Client: A glutamate on a helix of my target, a DUF977 family protein from Gammaproteobacteria, lies where my nanobody's CDR1 and CDR2 loops meet.

The target is: MSAVERREYVYAVIRITRHQGRLTTAEAMNKLGLSRATVQRYFSEAEATGEVVRHGRLGLFRDQRAVIDFDMKRFGVVP

The starting nanobody is: QVQLQESGGGLVQPGGSLRLSCAASGYDVGILGMNWVRQAPGEGREWVSGINYVNGKTYYADSVKGRFTIARDNVKNTLYLLMDSLKSDDTAVYYCARGIFISDDVSEYLYWGQGTQVTVSS

Folding the sequences together gives this model.
Amino acid sequence: MSAVERREYVYAVIRITRHQGRLTTAEAMNKLGLSRATVQRYFSEAEATGEVVRHGRLGLFRDQRAVIDFDMKRFGVVP
Amino acid sequence: QVQLQESGGGLVQPGGSLRLSCAASGYDVGILGMNWVRQAPGEGREWVSGINYVNGKTYYADSVKGRFTIARDNVKNTLYLLMDSLKSDDTAVYYCARGIFISDDVSEYLYWGQGTQVTVSS
């Protein structure tokens, strides 16, 4: 895959994540037609831009606030 | 920023053919979907066909499969819709639209042209 193609997909990942707040590996594989390995690589590249935040195996999140909100909801903590 | 302008619409008899064009200018990274959307009189917008700009994979709504062909020319930055075996219910304004990916949910599209009228009538 060319550097141009990689850049397009990495930015698509960023845009989807920021638009909907969270993007999982499975969801990205389906929406973009990419293998799990390729998606994981693009998630790492997207994280490196600082435009999205990776939360372990839970995927990419729009920002740190989205991570915190997700964890609070998941663990039943109300601020 | 991406600007889109459709052309090639017109009046045609049932069973006829038309070729629509969408000239694009500008660039926006991560916008993989190049799409045709139509809106019939008094109806909502309906996704027709899409192509992934990067890998060239094409998609069609069931209502147009086998009759319409989407194609692109990356040198000219132009998207085409080749329409064959036209029916009266293909009558609509046809829009060129771009989004992050190909989707039948037209609310996902970020850039739109002004549209070109296709009328299928005897």

What surrounds that glutamate?

Consultant: That is target E8, numbering each chain sequentially rather than by an antibody scheme. CDR1 lies along the target from E8 to R15, CDR2 meets E5, E8 and Y9, and CDR3 covers A12, R15, I16 and K31. These structures are predicted, and every change in binding is computed from them rather than measured. Each design is compared with the parent, meaning the best design so far.

Client: In the computational model, does I31T with F101W tighten or loosen the complex?

Consultant: It loosens the modelled complex. In the parent, binder I31 rests against target R15, and binder F101 against target I16 and K31. Threonine offers less nonpolar surface and tryptophan needs more room, so either could be responsible. The design has no reliable pose to settle the matter, and the parent stays.

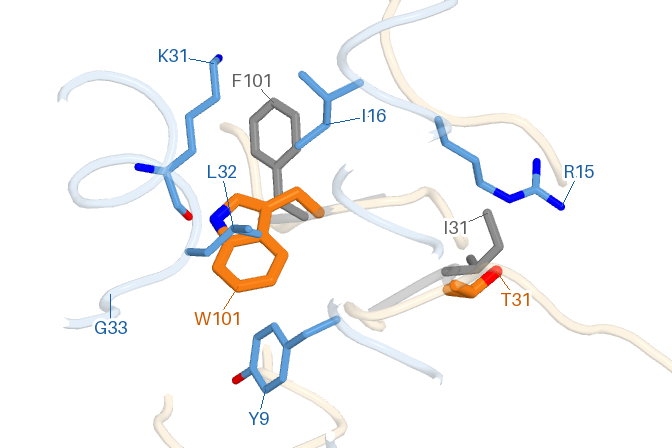
I31T and F101W laid onto the parent's pose near target R15, I16 and K31, with old side chains gray, new ones orange and target residues blue. In every panel, a dashed line is a polar contact in that particular model; the text follows the consensus of the predictions, so the two can differ.

Client: What consequence does E108L have for binding?

Consultant: Predicted binding becomes much weaker. Binder E108, in CDR3, only grazes target H19, and the leucine design cannot be placed with confidence. So light a contact doesn't explain so large a loss, though the charge may help support the loop.

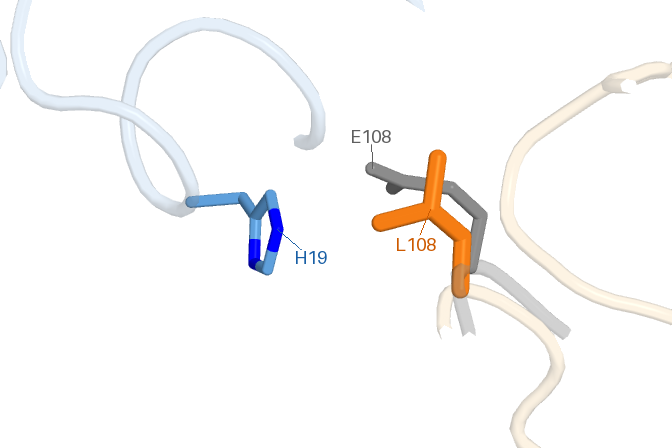
E108L laid onto the parent's pose beside target H19.

Client: Does the V54W design hold on to the target more tightly?

Consultant: Seemingly not; its predicted grip loosens sharply. Binder V54, in CDR2, nestles against target E5, E8 and Y9. With tryptophan no dependable pose emerges, which suggests that a double ring is too large for a space that suits valine.

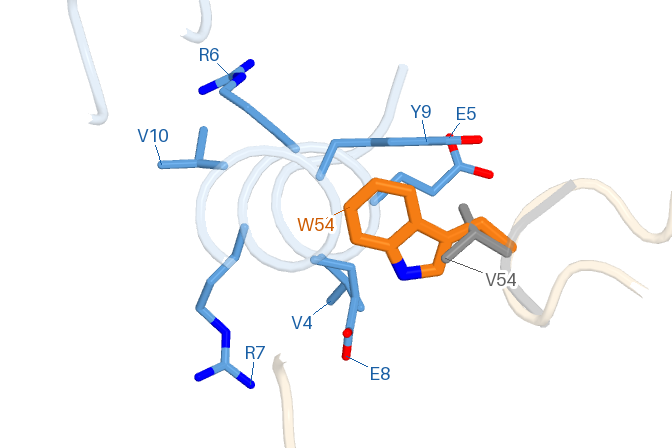
V54W overlaid on the parent's pose among target E5, E8 and Y9.

Client: How would Y53K change the interaction?

Consultant: It would strengthen it, by prediction. Binder Y53 hardly reaches target E8, whereas lysine forms a salt bridge with it. A flexible, positively charged side chain suits that carboxylate, which probably explains the gain. This design becomes the parent.

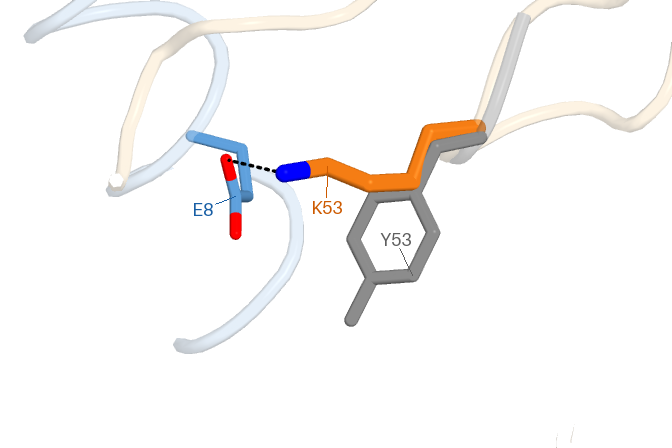
Y53K beside target E8.

Client: Before I put Y27P with G30Y on the order sheet, does the pair hurt binding?

Consultant: Yes, predicted binding suffers badly. In the parent, binder Y27 hydrogen-bonds to target E8, and G30 makes a backbone hydrogen bond to the same residue. The new design has no trustworthy pose. Proline restricts the backbone and tyrosine adds bulk where there was none, so either might dislodge CDR1.

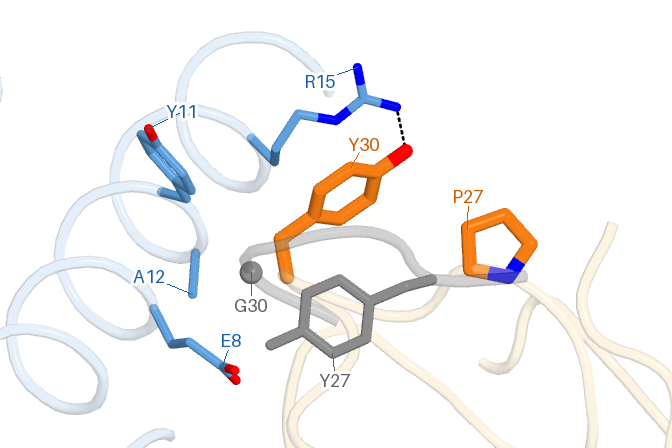
Y27P and G30Y with target E8, Y11, A12 and R15.

Client: Does N52H with F101Y tighten or loosen the modelled complex?

Consultant: It tightens it in the model. Binder N52 only brushes target Y9, while histidine packs against it, plausibly because a ring offers a broader face. Binder Y101 keeps phenylalanine's contacts with target I16 and K31. The gain comes despite the loss of binder Y27's hydrogen bond to target E8. Neither mutation can be credited alone, and both are carried forward.

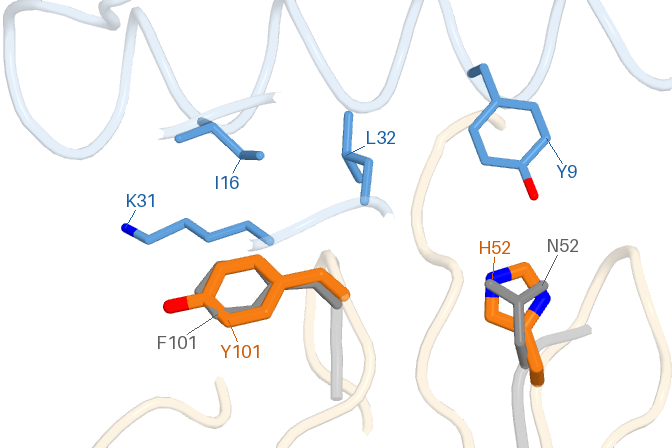
N52H and F101Y with target Y9, I16 and K31.

Client: What does S103T do to binding?

Consultant: Computed binding becomes weaker, so serine stays. Neither side chain at this CDR3 position keeps a steady contact with the target, so the contacts offer no explanation. Threonine's branch might alter the loop's preferred shape.

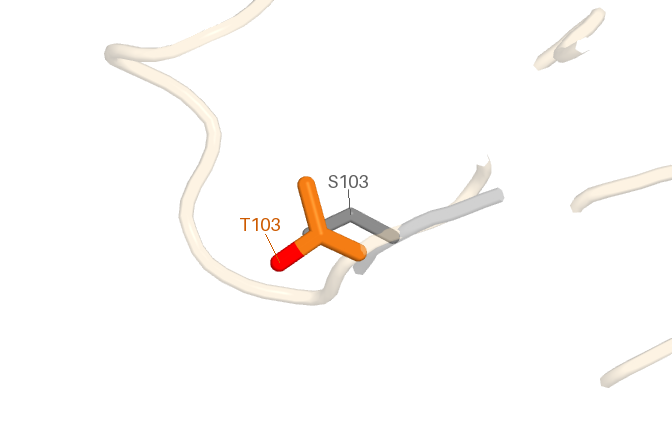
S103T, with no target residue close enough to draw.

Client: Does the design with Y27F and K53I hold on more tightly?

Consultant: Seemingly not; its modelled grip is far looser. Binder K53 both packs against target E8 and pairs with its charge, while isoleucine scarcely touches it, and binder V54 loses its packing there too. Binder position 27 makes only glancing contacts before and after. Losing the salt bridge is the likelier cause, but the mutations aren't separated.

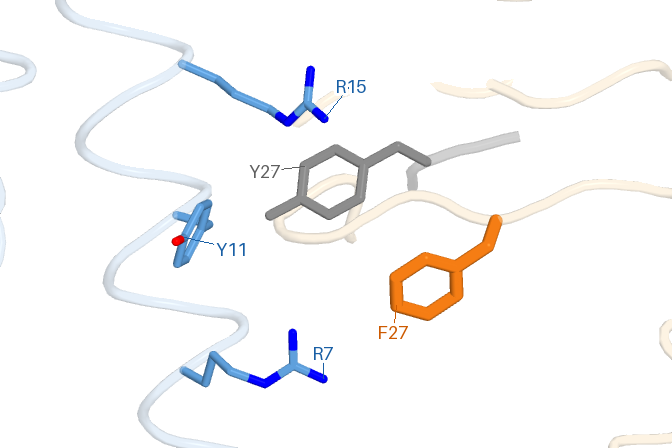
Y27F near target R7, Y11 and R15.

Client: How would D28S with I100D change the interaction?

Consultant: It would be expected to weaken it. Binder I100 lies against target A12, R15 and I16. Aspartate gains a salt bridge to R15 and still meets I16, but gives up A12, and binder V29 loses its backbone hydrogen bond to R15. Binder position 28 barely engages the target in either design. A new charge pair may not repay the loss of nonpolar packing, although D28S could share the blame.

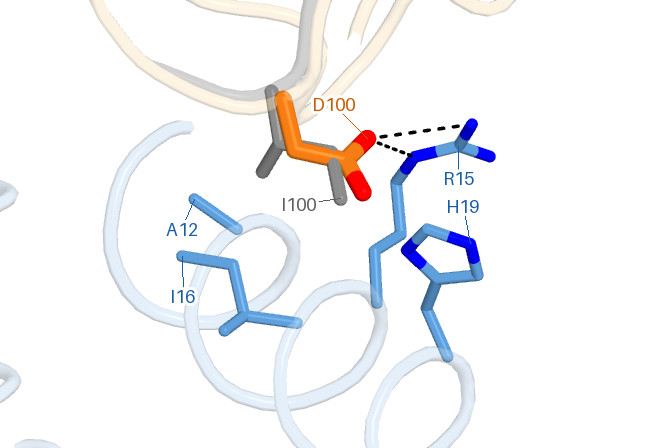
I100D with target A12, R15, I16 and H19.

Client: Before I order V106P, does it hurt binding?

Consultant: No, it is actually predicted to help, and it joins the parent. Neither valine nor proline at this CDR3 position has a lasting contact with the target, though binder Y27 gains a backbone hydrogen bond to target R15. Proline may steady the loop in a useful shape, but no direct contact accounts for the result.

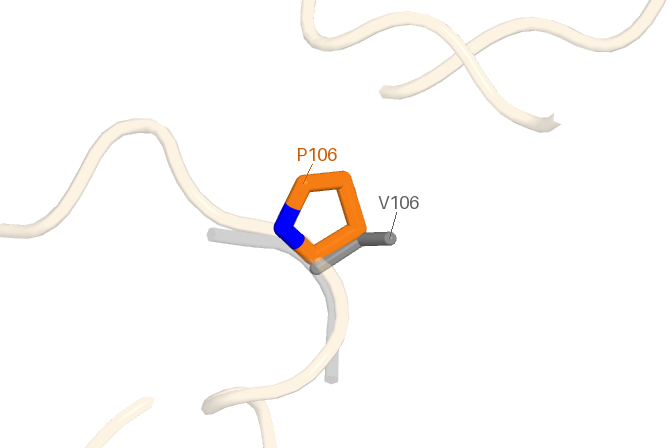
V106P, with no target residue near enough to show.

Client: In the model, does G30V with H52S tighten or loosen the complex?

Consultant: It greatly loosens the modelled complex, leaving no convincing pose. The parent has binder G30's backbone hydrogen bond to target E8 and binder H52's packing on target Y9. Valine may crowd the helix, and serine may be too short to reach the ring. Both designs that replace G30 fare very poorly, though each carries a second mutation.

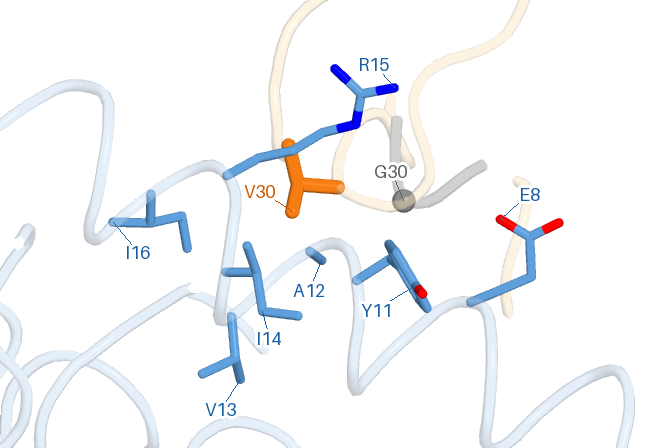
G30V laid onto the parent's pose near target E8, Y11, A12 and R15.

Client: What consequence do V29Y and I31Y have together?

Consultant: Predicted binding becomes weaker. Binder Y29 keeps valine's contacts with target R7, E8, Y11 and R15 and adds a hydrogen bond to R7. Binder Y31 still rests on target R15 and now hydrogen-bonds to it. However, binder Y27 loses its backbone bond to R15, and binder L110 its packing on target H19. The larger rings may gain local bonds by shifting the rest of the interface.

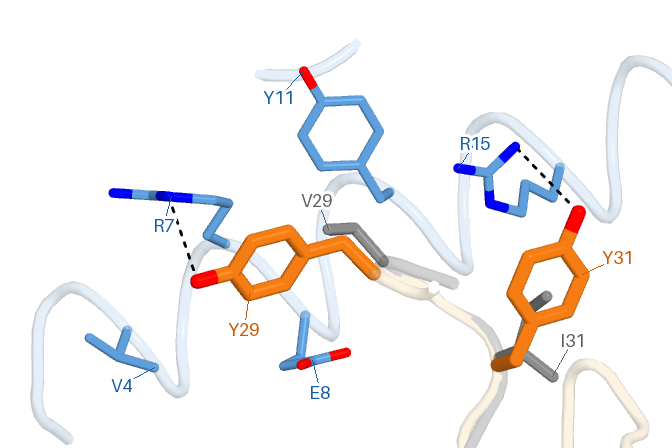
V29Y and I31Y with target R7, E8, Y11 and R15.

Client: Does the design with V29P and I100T grip more tightly?

Consultant: Seemingly not; its computed grip is much weaker. Binder P29 keeps target Y11 and the backbone bond to R15 but loses R7 and E8. Binder T100 keeps target R15 but loses A12 and I16. Binder Y101 gains a hydrogen bond to target K31, while binder Y27 and L110 lose their holds on R15 and H19. Thinner packing in both loops is a plausible cause.

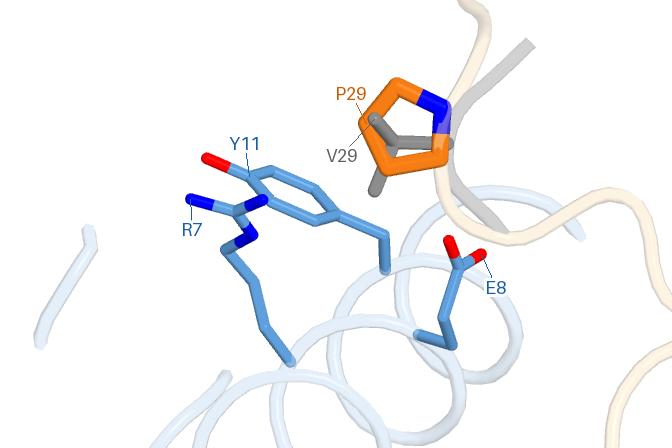
V29P beside target R7, E8 and Y11.

Client: How would V29Y alone change the interaction?

Consultant: It would weaken it, in the model. Like valine, tyrosine lies against target R7, E8 and Y11 and keeps the backbone bond to R15, but binder Y27's backbone bond to R15 disappears. So this mutation is unfavorable even without I31Y, perhaps because its bulk nudges CDR1.

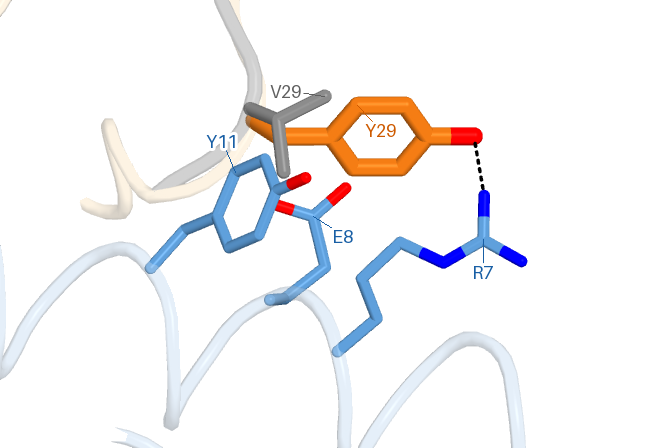
V29Y beside target R7, E8 and Y11.

Client: Before V29W goes on the order sheet, does it hurt binding?

Consultant: Yes, predicted binding suffers. Tryptophan retains valine's contacts and also reaches target V4. Binder Y27 trades its backbone bond to target R15 for a hydrogen bond to E8, and binder L110 comes off target H19. As with tyrosine, a large ring here seems to disturb contacts elsewhere.

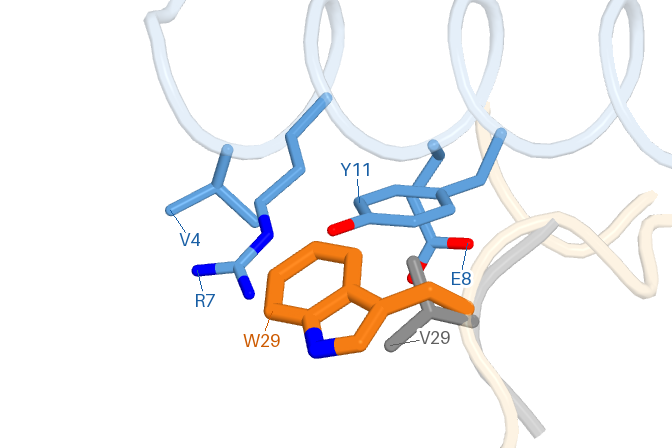
V29W with target V4, R7, E8 and Y11.

Client: Does the binder mutation L32F tighten or loosen the modelled complex?

Consultant: It is predicted to loosen it severely. Binder L32 fits against target E8, Y9 and A12, in the middle of the site. The phenylalanine design yields no reliable pose, so I infer that a rigid ring fits poorly where leucine sits.

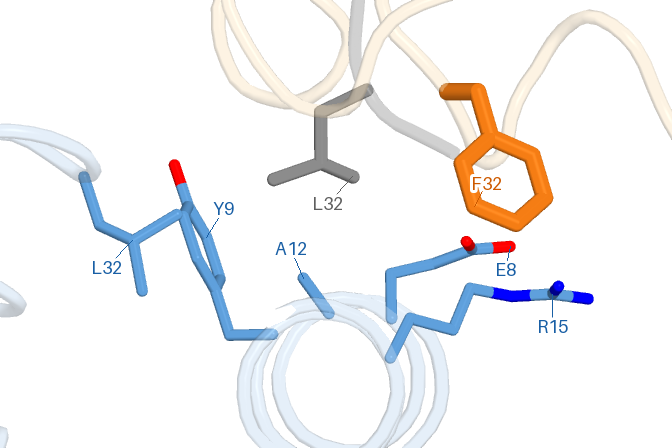
Binder L32F laid onto the parent's pose near target E8, Y9 and A12.

Client: Which design comes out best overall?

Consultant: The one carrying N52H, Y53K, F101Y and V106P. It is predicted to bind far better than the start, with a confidently modelled interface.

Its sequence is: QVQLQESGGGLVQPGGSLRLSCAASGYDVGILGMNWVRQAPGEGREWVSGIHKVNGKTYYADSVKGRFTIARDNVKNTLYLLMDSLKSDDTAVYYCARGIYISDDPSEYLYWGQGTQVTVSS

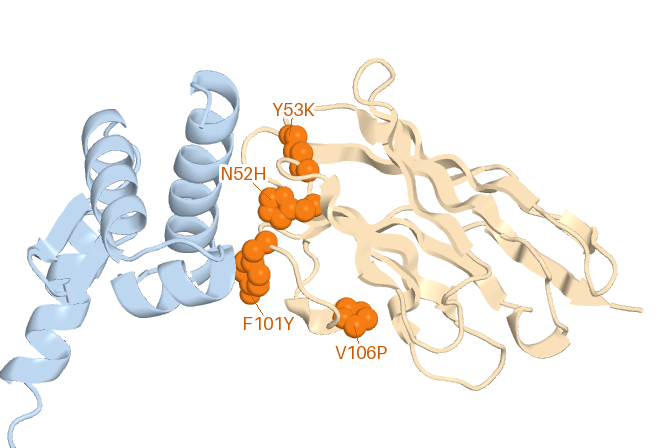
The whole final complex, with the target pale blue, the binder pale orange and the side chains that differ from the start as orange spheres.

Client: So what does this target want from a binder?

Consultant: The predictions favor a close fit around target E8, with a positive lysine at binder 53, glycine at 30 for the backbone hydrogen bond, and modest aliphatic side chains at V29, L32 and V54. They favor nonpolar packing on target R15 from binder I31 and I100, with I100 also covering A12 and I16, plus backbone bonds to R15 from binder Y27 and V29. The rings of binder H52 and Y101, favored as a pair, cover target Y9, I16 and K31, while binder L110 meets H19. In CDR3, the model also prefers S103, P106 and E108, despite their little or no direct contact.

The predictions argue against aromatic bulk at binder 29, 32 and 54. Less certainly, since the evidence comes from paired mutations, they also argue against replacing G30, removing the charge at 53 or making position 100 polar. An added hydrogen bond or salt bridge seems worthwhile only when the surrounding packing survives.